Client: What is the target, and where does the binder sit?

Consultant: It is the acyl-coenzyme A thioesterase THEM4 from Desulfuromonadaceae, possibly just one domain. The binder, a nanobody, lies across several strands and neighboring loops. Structures and effects on binding here all come from computation, not measurement.

Client: The target sequence is: MTNEGLTGVEADGQCFVCGRLNERGLQAVFQVDRDRQQSSCRIALPDGFQGWSDMVHGGILSTLLDEACIYACRSVGEQFVTAELTVKFRKPVHIGDEMEIVGDLLEQRKRLFKARAQIMVGGVVHAEATAKVFALDEKG

The starting nanobody is: EVQLVESGGGLVQTGDSLRLSCAASGSIPRNPSMAWFRQAPGKQRELVARVFRDGSLYYADFAKVRFTISRDTAKQTVYLQMSSLRPEDTAVYYCAVKQEWDWYWGQGTQVTVSS

Backbone model:
């Protein structure tokens, strides 16, 4: 992604992960702790989001991890896009499992940010990610 | 266990400068992320500035112009240079270090800016 190709974005409530108006999405609610520069969400997914029987699709887990990284960056800015997401799947997440999802800001160099996230079930990490994230407006 | 020792606080007048220091010791990573927070009377503790593990910097909006965070990694020490102090800067200033997912705090040092 080049700097010239993306100069601004707008929220319309239709985000697949957190959009309140997207009836086909996950409607996840993320909290942002601006002082700790972290994000969090608790969510369990119903039928319809599986890959293999009874297991949440890895791609769906990836959307949650991506969103957690973005919300962690929103502790220090407003508009961000993910440039790179690396996901590690360690244990399956089952339909109905209560997921605890946390994001954490790791680095901030002008427009380039690094963040990480993890999904826990019962206190055990089931999936995790790192992200490179671009700020769309200079923060200072 | 982590130990953080702040110093450099005091009573100063509007317009003065102060330099806060914080030495970190104990069971910490070689180049941890470190930060300064502050808590004014009756307010919640708020982030002032952070130095990330890679050396990149964050400043809260109120601090961007008047404060400078820096780190001496050889001494495991972080500094906050505060300039053009205002009565609104009166607060307890806390040094903090990030370990894994958690922040650990020092005891704080009082900064009081009189008009």
């Amino acid at each position: 992604m080049t700097n010239e190709g993306l100069t601004g974005v707008e929220a319309d409530g239709q985000c697949f992960v957190c959009g309140r108006l997207n009836e086909r999405g996950l409607q996840a609610v993320f909290q942002v702790d601006r002082d700790r520069q972290q994000s969090s969400c608790r969510i369990a997914l119903p039928d319809g989001f599986q890959g293999w029987s009874d297991m949440v699709h890895g791609g769906i887990l990836s959307t949650l991890l991506d969103e957690a990284c973005i919300y962690a960056c929103r502790s220090v800015g407003e508009q961000f896009v993910t440039a790179e997401l690396t996901v590690k799947f360690r244990k399956p997440v089952h339909i109905g499992d209560e997921m605890e999802i946390v994001g954490d800001l790791l680095e901030q160099r002008k427009r380039l940010f690094k963040a990480r996230a993890q999904i826990m079930v019962g206190g055990v990490v089931h999936a995790e990610a790192t992200a490179k994230v671009f700020a769309l407006d200079e923060k200072g | 266990e982590v130990q953080l020792v702040e110093s450099g606080g005091g009573l100063v007048q509007t317009g003065d400068s102060l330099r806060l220091s914080c030495a970190a010791s104990g069971s910490i990573p070689r180049n941890p992320s470190m930060a300064w927070f502050r808590q004014a009377p009756g307010k919640q503790r708020e982030l002032v500035a952070r130095v990330f593990r890679d050396g990149s910097l964050y400043y809260a909006d109120f601090a961007k112009v008047r404060f400078t965070i820096s780190r001496d990694t050889a001494k495991q020490t972080v500094y906050l240079q505060m300039s053009s102090l205002r009565p609104e800067d009166t607060a307890v200033y806390y040094c903090a270090v990030k370990q894994e997912w958690d922040w650990y705090w020092g005891q704080g040092t009082q900064v009081t800016v009189s008009s």

With residues numbered sequentially along each chain, what does the swap R53T do in the nanobody's CDR2?

Consultant: R53 has no lasting contact with the target. Predicted affinity is higher with threonine, so this mutant becomes the baseline for comparison. T53 makes no lasting contact either, though the binder's W105 now rests against the target's R36. Any benefit is probably indirect.

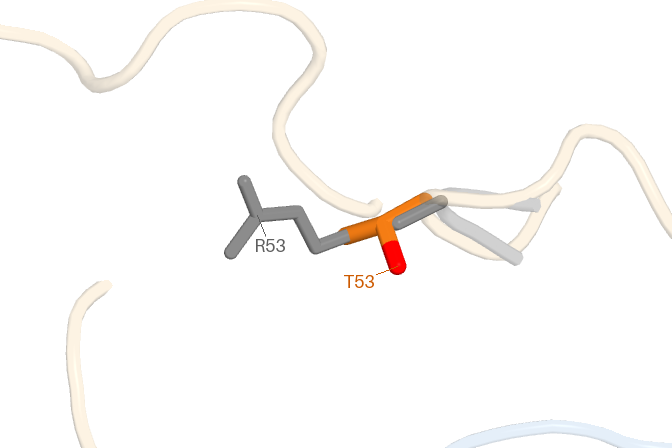
R53T, with no target residue near enough to draw; close-ups show old side chains in gray, new ones in orange and target residues in blue. Dashes in these pictures mark polar contacts in a single prediction; only those that persist from model to model count as bonds in the text.

Client: What about W101H with W103F, in CDR3?

Consultant: W101 lies against the target's V102, G103, D104, R116, A117 and Q118, with a backbone hydrogen bond to Q38. W103 covers the target's R36 and hydrogen-bonds to its backbone. Predicted affinity is about the same, and the baseline stays. H101 covers less surface but adds hydrogen bonds to D104 and Q118, while F103 keeps only the packing. The binder's E100 also loses its backbone bond to R116. Gains may offset losses, but the swaps cannot be judged separately.

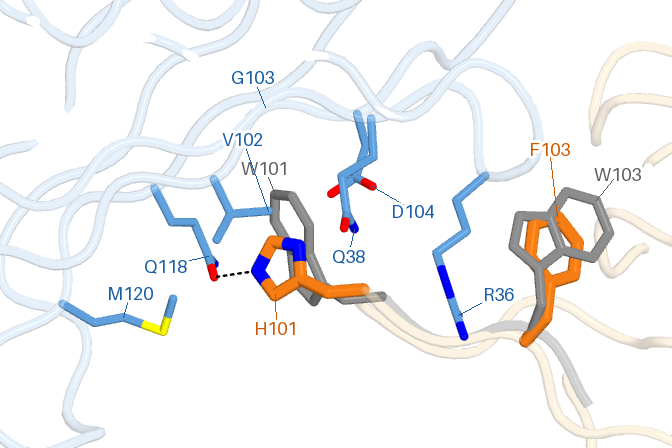
W101H and W103F with target residues R36, Q38, V102, G103, D104, Q118 and M120.

Client: And R50K, in CDR2?

Consultant: R50 hydrogen-bonds to the target's Q37 and the backbone of L105. Lysine brings a much lower predicted affinity and is dropped. The mutant has no reliable placement on the target. Since the charge is preserved, arginine's reach and branched hydrogen-bonding tip are probably what matter.

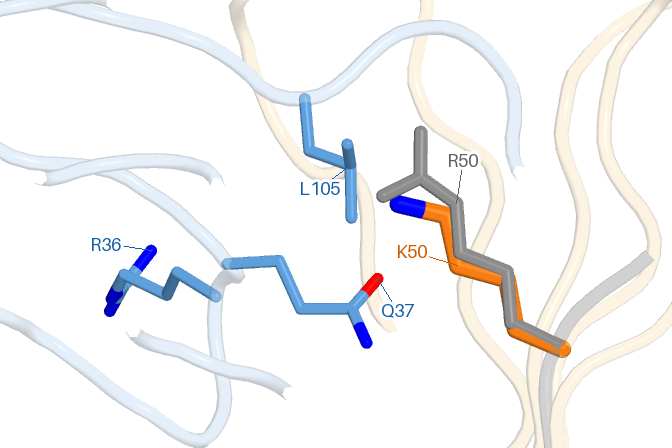
R50K overlaid on the baseline's pose, with target residues R36, Q37 and L105.

Client: How does F52H fare?

Consultant: F52, also in CDR2, lies along the target's strand from L105 to Q108. Predicted affinity is far lower, so phenylalanine stays. The model cannot settle on a bound arrangement. Histidine's smaller, more polar ring likely covers this strand poorly.

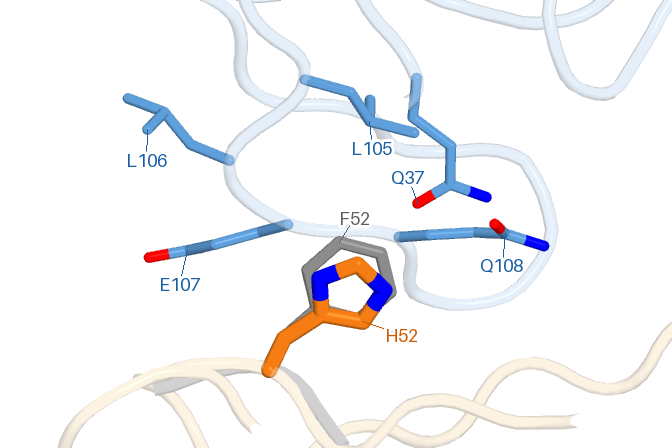
F52H overlaid on the baseline's pose, with target residues Q37 and L105 to Q108.

Client: What does Y58H do?

Consultant: This CDR2 tyrosine leans on V76 in a target loop. The mutant has lower predicted affinity and is set aside. H58 still meets V76 and adds a hydrogen bond to Q108, but the binder's L47 loses its packing against the target's D35. The new bond apparently does not make up for a smaller ring.

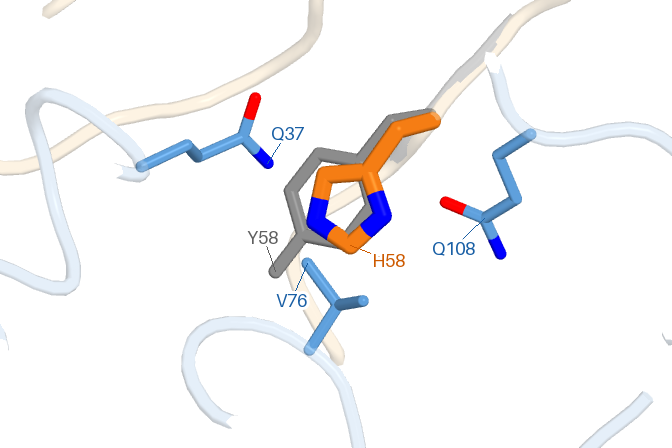
Y58H with target residues Q37, V76 and Q108.

Client: What about K98L, in CDR3?

Consultant: K98 forms a salt bridge with the target's D104, while sitting near the similarly positive R116. Predicted affinity is much lower, and the lysine is kept. No trustworthy complex emerges. Leucine cannot pair with D104, which likely costs more than any relief from repulsion by R116.

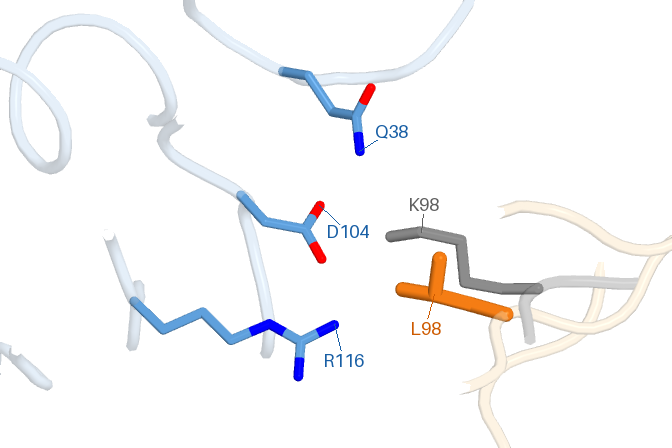
K98L with target residues Q38, D104 and R116.

Client: And W103D?

Consultant: W103 is the tryptophan that covers the target's R36 and bonds to its backbone. With aspartate, predicted affinity is far lower, so the baseline holds. The binder's position becomes uncertain. Although aspartate could pair with arginine, R36 seems better served by a broad ring to lie against.

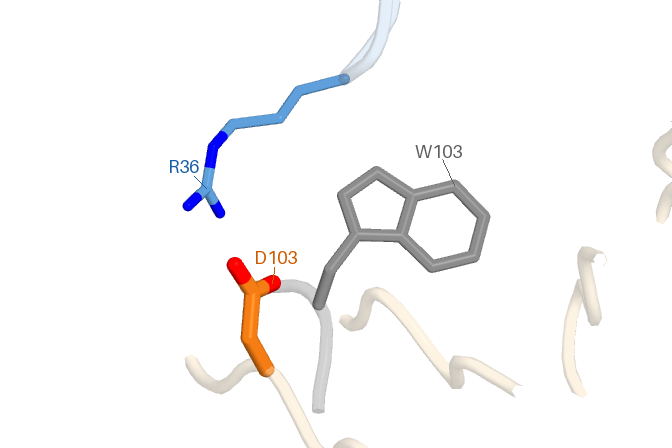
W103D overlaid on the baseline's pose, with target residue R36.

Client: What happens with D54R, in CDR2?

Consultant: D54 presses against the target's E107, putting negative charges together. Predicted affinity is essentially unchanged, and the swap is not adopted. R54 keeps that contact and makes a backbone hydrogen bond to E107, and the binder's S56 bonds to E107 too. But the arginine sits near the target's K114, perhaps exchanging one repulsion for another.

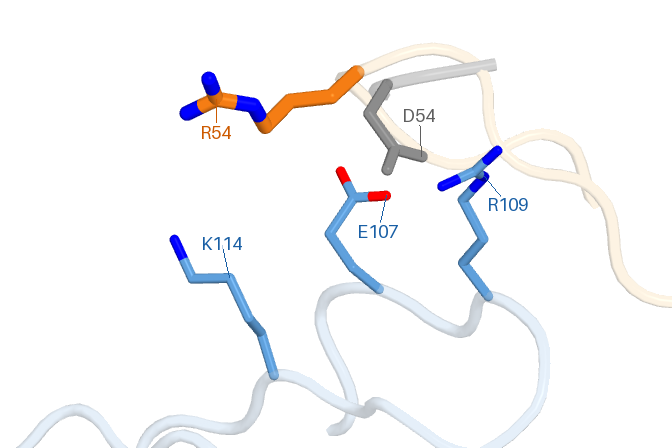
D54R with target residues E107, R109 and K114.

Client: How about Q99L?

Consultant: Q99, in CDR3, has no persistent contact with the target. This mutant shows higher predicted affinity and becomes the baseline. L99 stays clear of the target as well, so the contacts do not explain the gain. Leucine might help shape the loop.

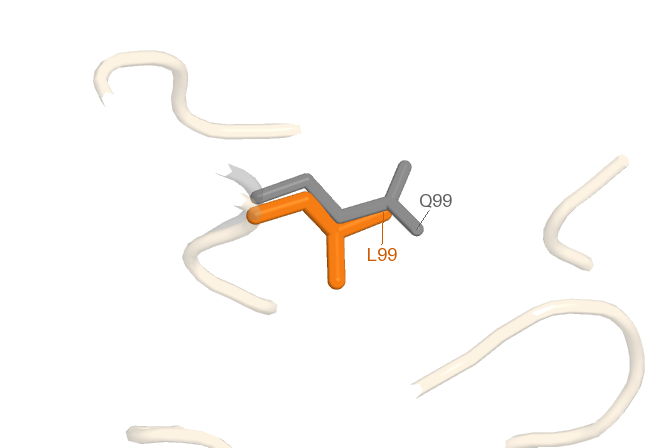
Q99L, with no target residue near enough to draw.

Client: What about D54G with W103F?

Consultant: In this baseline, D54 lies against the target's E107 and forms a salt bridge and backbone hydrogen bond with R109. W103 still covers R36 and bonds to its backbone. Predicted affinity is higher, and both swaps enter the baseline. G54 makes backbone bonds to E107 and R109, and F103 rests on R36. The binder's S56 gains a bond to E107 and contact with R109, and its L57 gains a backbone bond to Q108, though R50 loses its bond to L105. Glycine may let CDR2 settle against the strand, but neither swap can take sole credit.

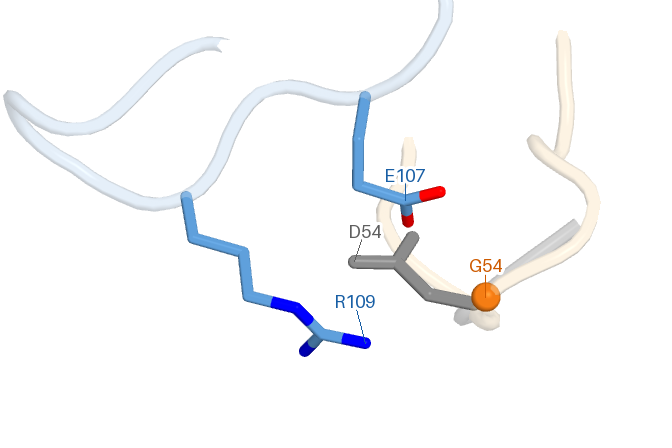
D54G with target residues E107 and R109.

Client: And S56A?

Consultant: S56 hydrogen-bonds to the target's E107 and the backbone of Q108, and touches R109. Alanine gives lower predicted affinity, so serine remains. A56 only grazes E107 and Q108, and the binder's L57 and Y58 lose their contacts with Q108. The hydroxyl probably holds this stretch of CDR2 in place.

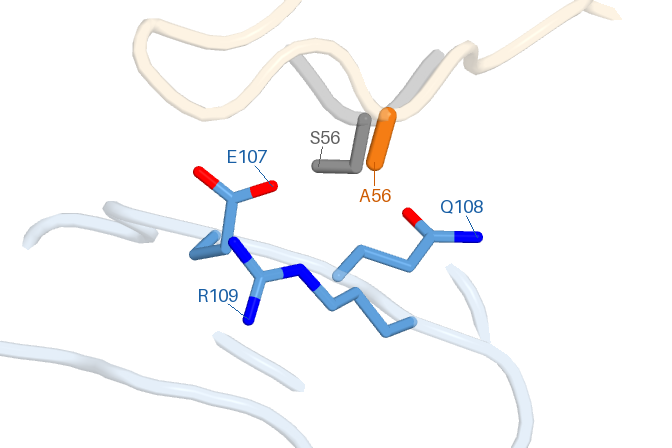
S56A with target residues E107, Q108 and R109.

Client: What do T53N and Y58Q do together?

Consultant: T53 just brushes the target's E107, while Y58 now lies against Q37, V76 and Q108. Predicted affinity is much lower, and neither swap is kept. N53 remains marginal. Q58 hydrogen-bonds to Q37 and Q108 but leaves V76, and the binder's L47 loses its hold on D35 and Q37. Losing the ring is a plausible cause, echoing Y58H, though T53N may contribute.

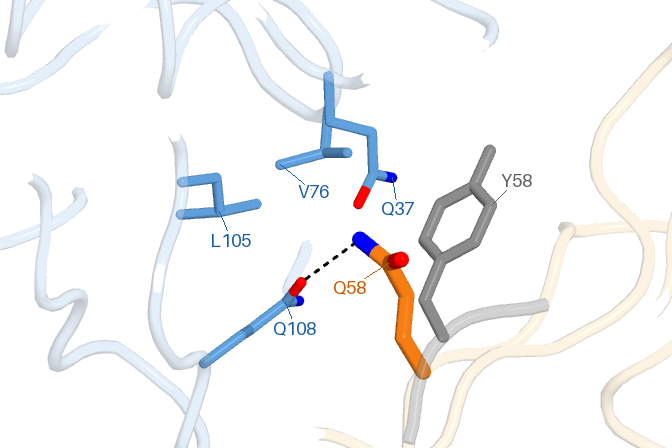
Y58Q with target residues Q37, V76, L105 and Q108.

Client: How does R50V compare?

Consultant: Here R50 hydrogen-bonds to the target's Q37. The predicted affinity is far lower, and arginine stays. There is no dependable model of the bound mutant. Valine is short and has no polar tip, and together with R50K this suggests a specific need for arginine.

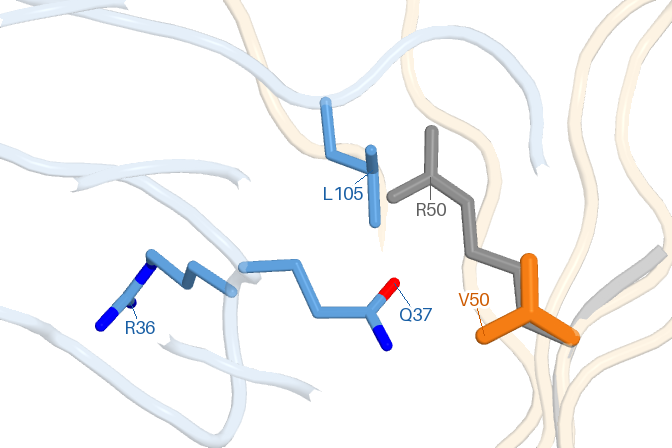
R50V overlaid on the baseline's pose, with target residues R36, Q37 and L105.

Client: What about G55L with F103Y?

Consultant: G55, in CDR2, skims the target's E107 and R109, and F103 rests on R36. The pair has much lower predicted affinity and is discarded. Y103 still meets R36, and L55 hardly reaches E107. The binder's R50 regains its bond to L105 and W101 touches G103, but S56 loses R109 and L57 loses its bond to Q108. Leucine may disturb the CDR2 turn, though the tyrosine cannot be ruled out.

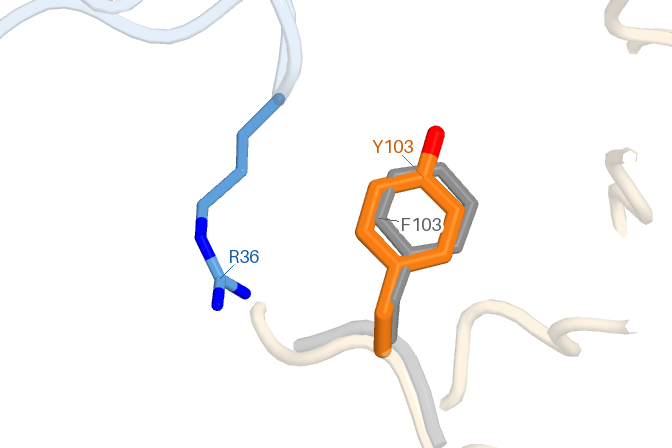
F103Y with target residue R36.

Client: And F52Y?

Consultant: F52 still lines the target's L105 to Q108. Predicted affinity holds about level, so the baseline is unchanged. Y52 keeps that packing and adds hydrogen bonds to Q37 and Q108, while the binder's L57 loses its backbone bond to Q108. These may cancel. Set beside F52H, this suggests the six-membered ring is what counts.

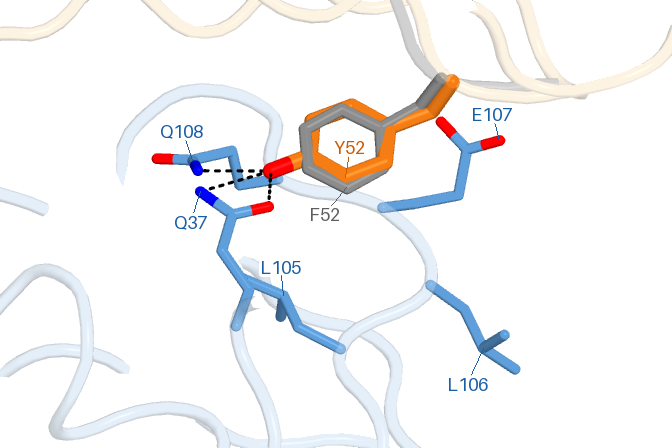
F52Y with target residues Q37 and L105 to Q108.

Client: What does G54W do?

Consultant: G54 makes backbone hydrogen bonds to the target's E107 and R109. With tryptophan, predicted affinity is far lower, and glycine is retained. W54 lies against both residues but loses the bond to R109, and the binder's S56 no longer touches R109. Since flexible arginine matches aspartate in an earlier baseline, the trouble may be rigid bulk rather than size alone.

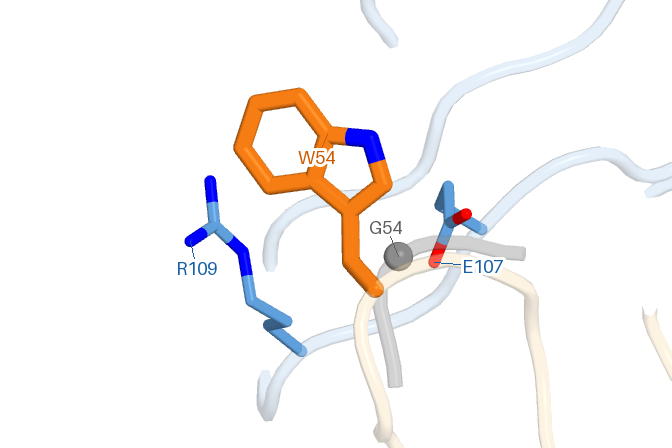
G54W with target residues E107 and R109.

Client: How about G55N?

Consultant: G55 has only glancing contact with the target's E107 and R109. There is no appreciable change in predicted affinity, and the baseline stands. N55 just brushes E107, and the binder's S56 loses contact with R109. Asparagine often adopts the backbone shapes that glycine takes in turns, which may explain the tolerance.

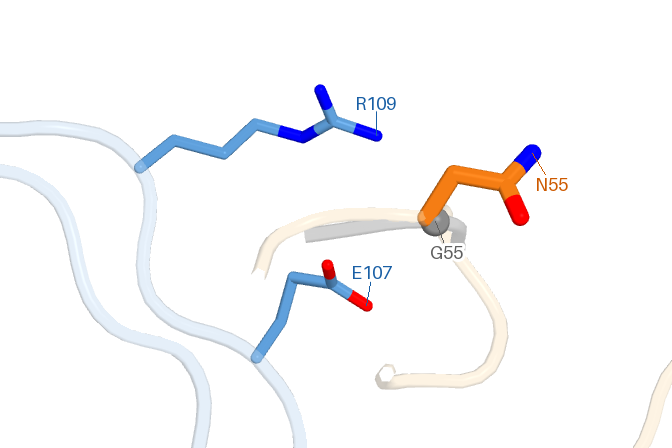
G55N with target residues E107 and R109.

Client: Which design comes out best overall?

Consultant: The one carrying R53T, D54G, Q99L and W103F. Its predicted affinity is much higher than the starting nanobody's, and its interface is modelled with confidence.

Its sequence is: EVQLVESGGGLVQTGDSLRLSCAASGSIPRNPSMAWFRQAPGKQRELVARVFTGGSLYYADFAKVRFTISRDTAKQTVYLQMSSLRPEDTAVYYCAVKLEWDFYWGQGTQVTVSS

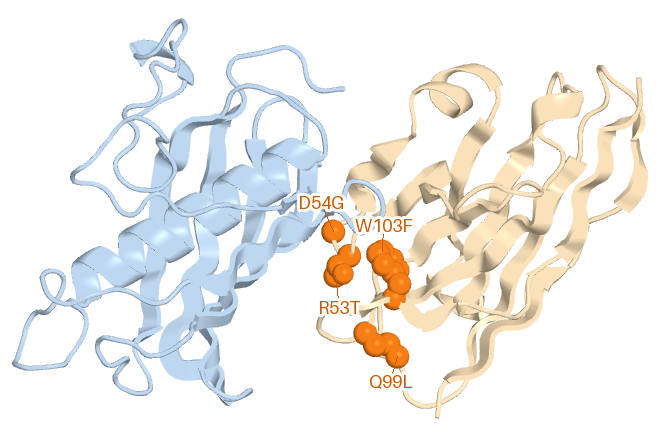
The final complex, with the target in pale blue, the binder in pale orange and side chains that differ from the start as orange spheres.

Client: So what does this target want from a binder?

Consultant: The predictions favor a CDR2 that fits closely along the target's L105 to R109. On the binder, that means phenylalanine or tyrosine at 52, serine's hydroxyl at 56 and tyrosine at 58 against the target's V76, with arginine at 50 reaching Q37. Glycine at 54 is favored in combination with F103, and 55 accepts glycine or asparagine. Framework residues F37 and L47 meet the target's D35.

In CDR3, they favor lysine at 98 to pair with the target's D104 and an aromatic ring at 103 against R36. W101 covers the strands around the target's V102 and Q118, though histidine is tolerated alongside F103. Threonine at 53 and leucine at 99 raise predicted affinity with little or no direct contact.

Avoid replacing the binder's R50, even with lysine, removing the charge at 98, or putting tryptophan at 54 or aspartate at 103. Also avoid trading the rings at 52 and 58 for smaller polar groups, even ones that add hydrogen bonds.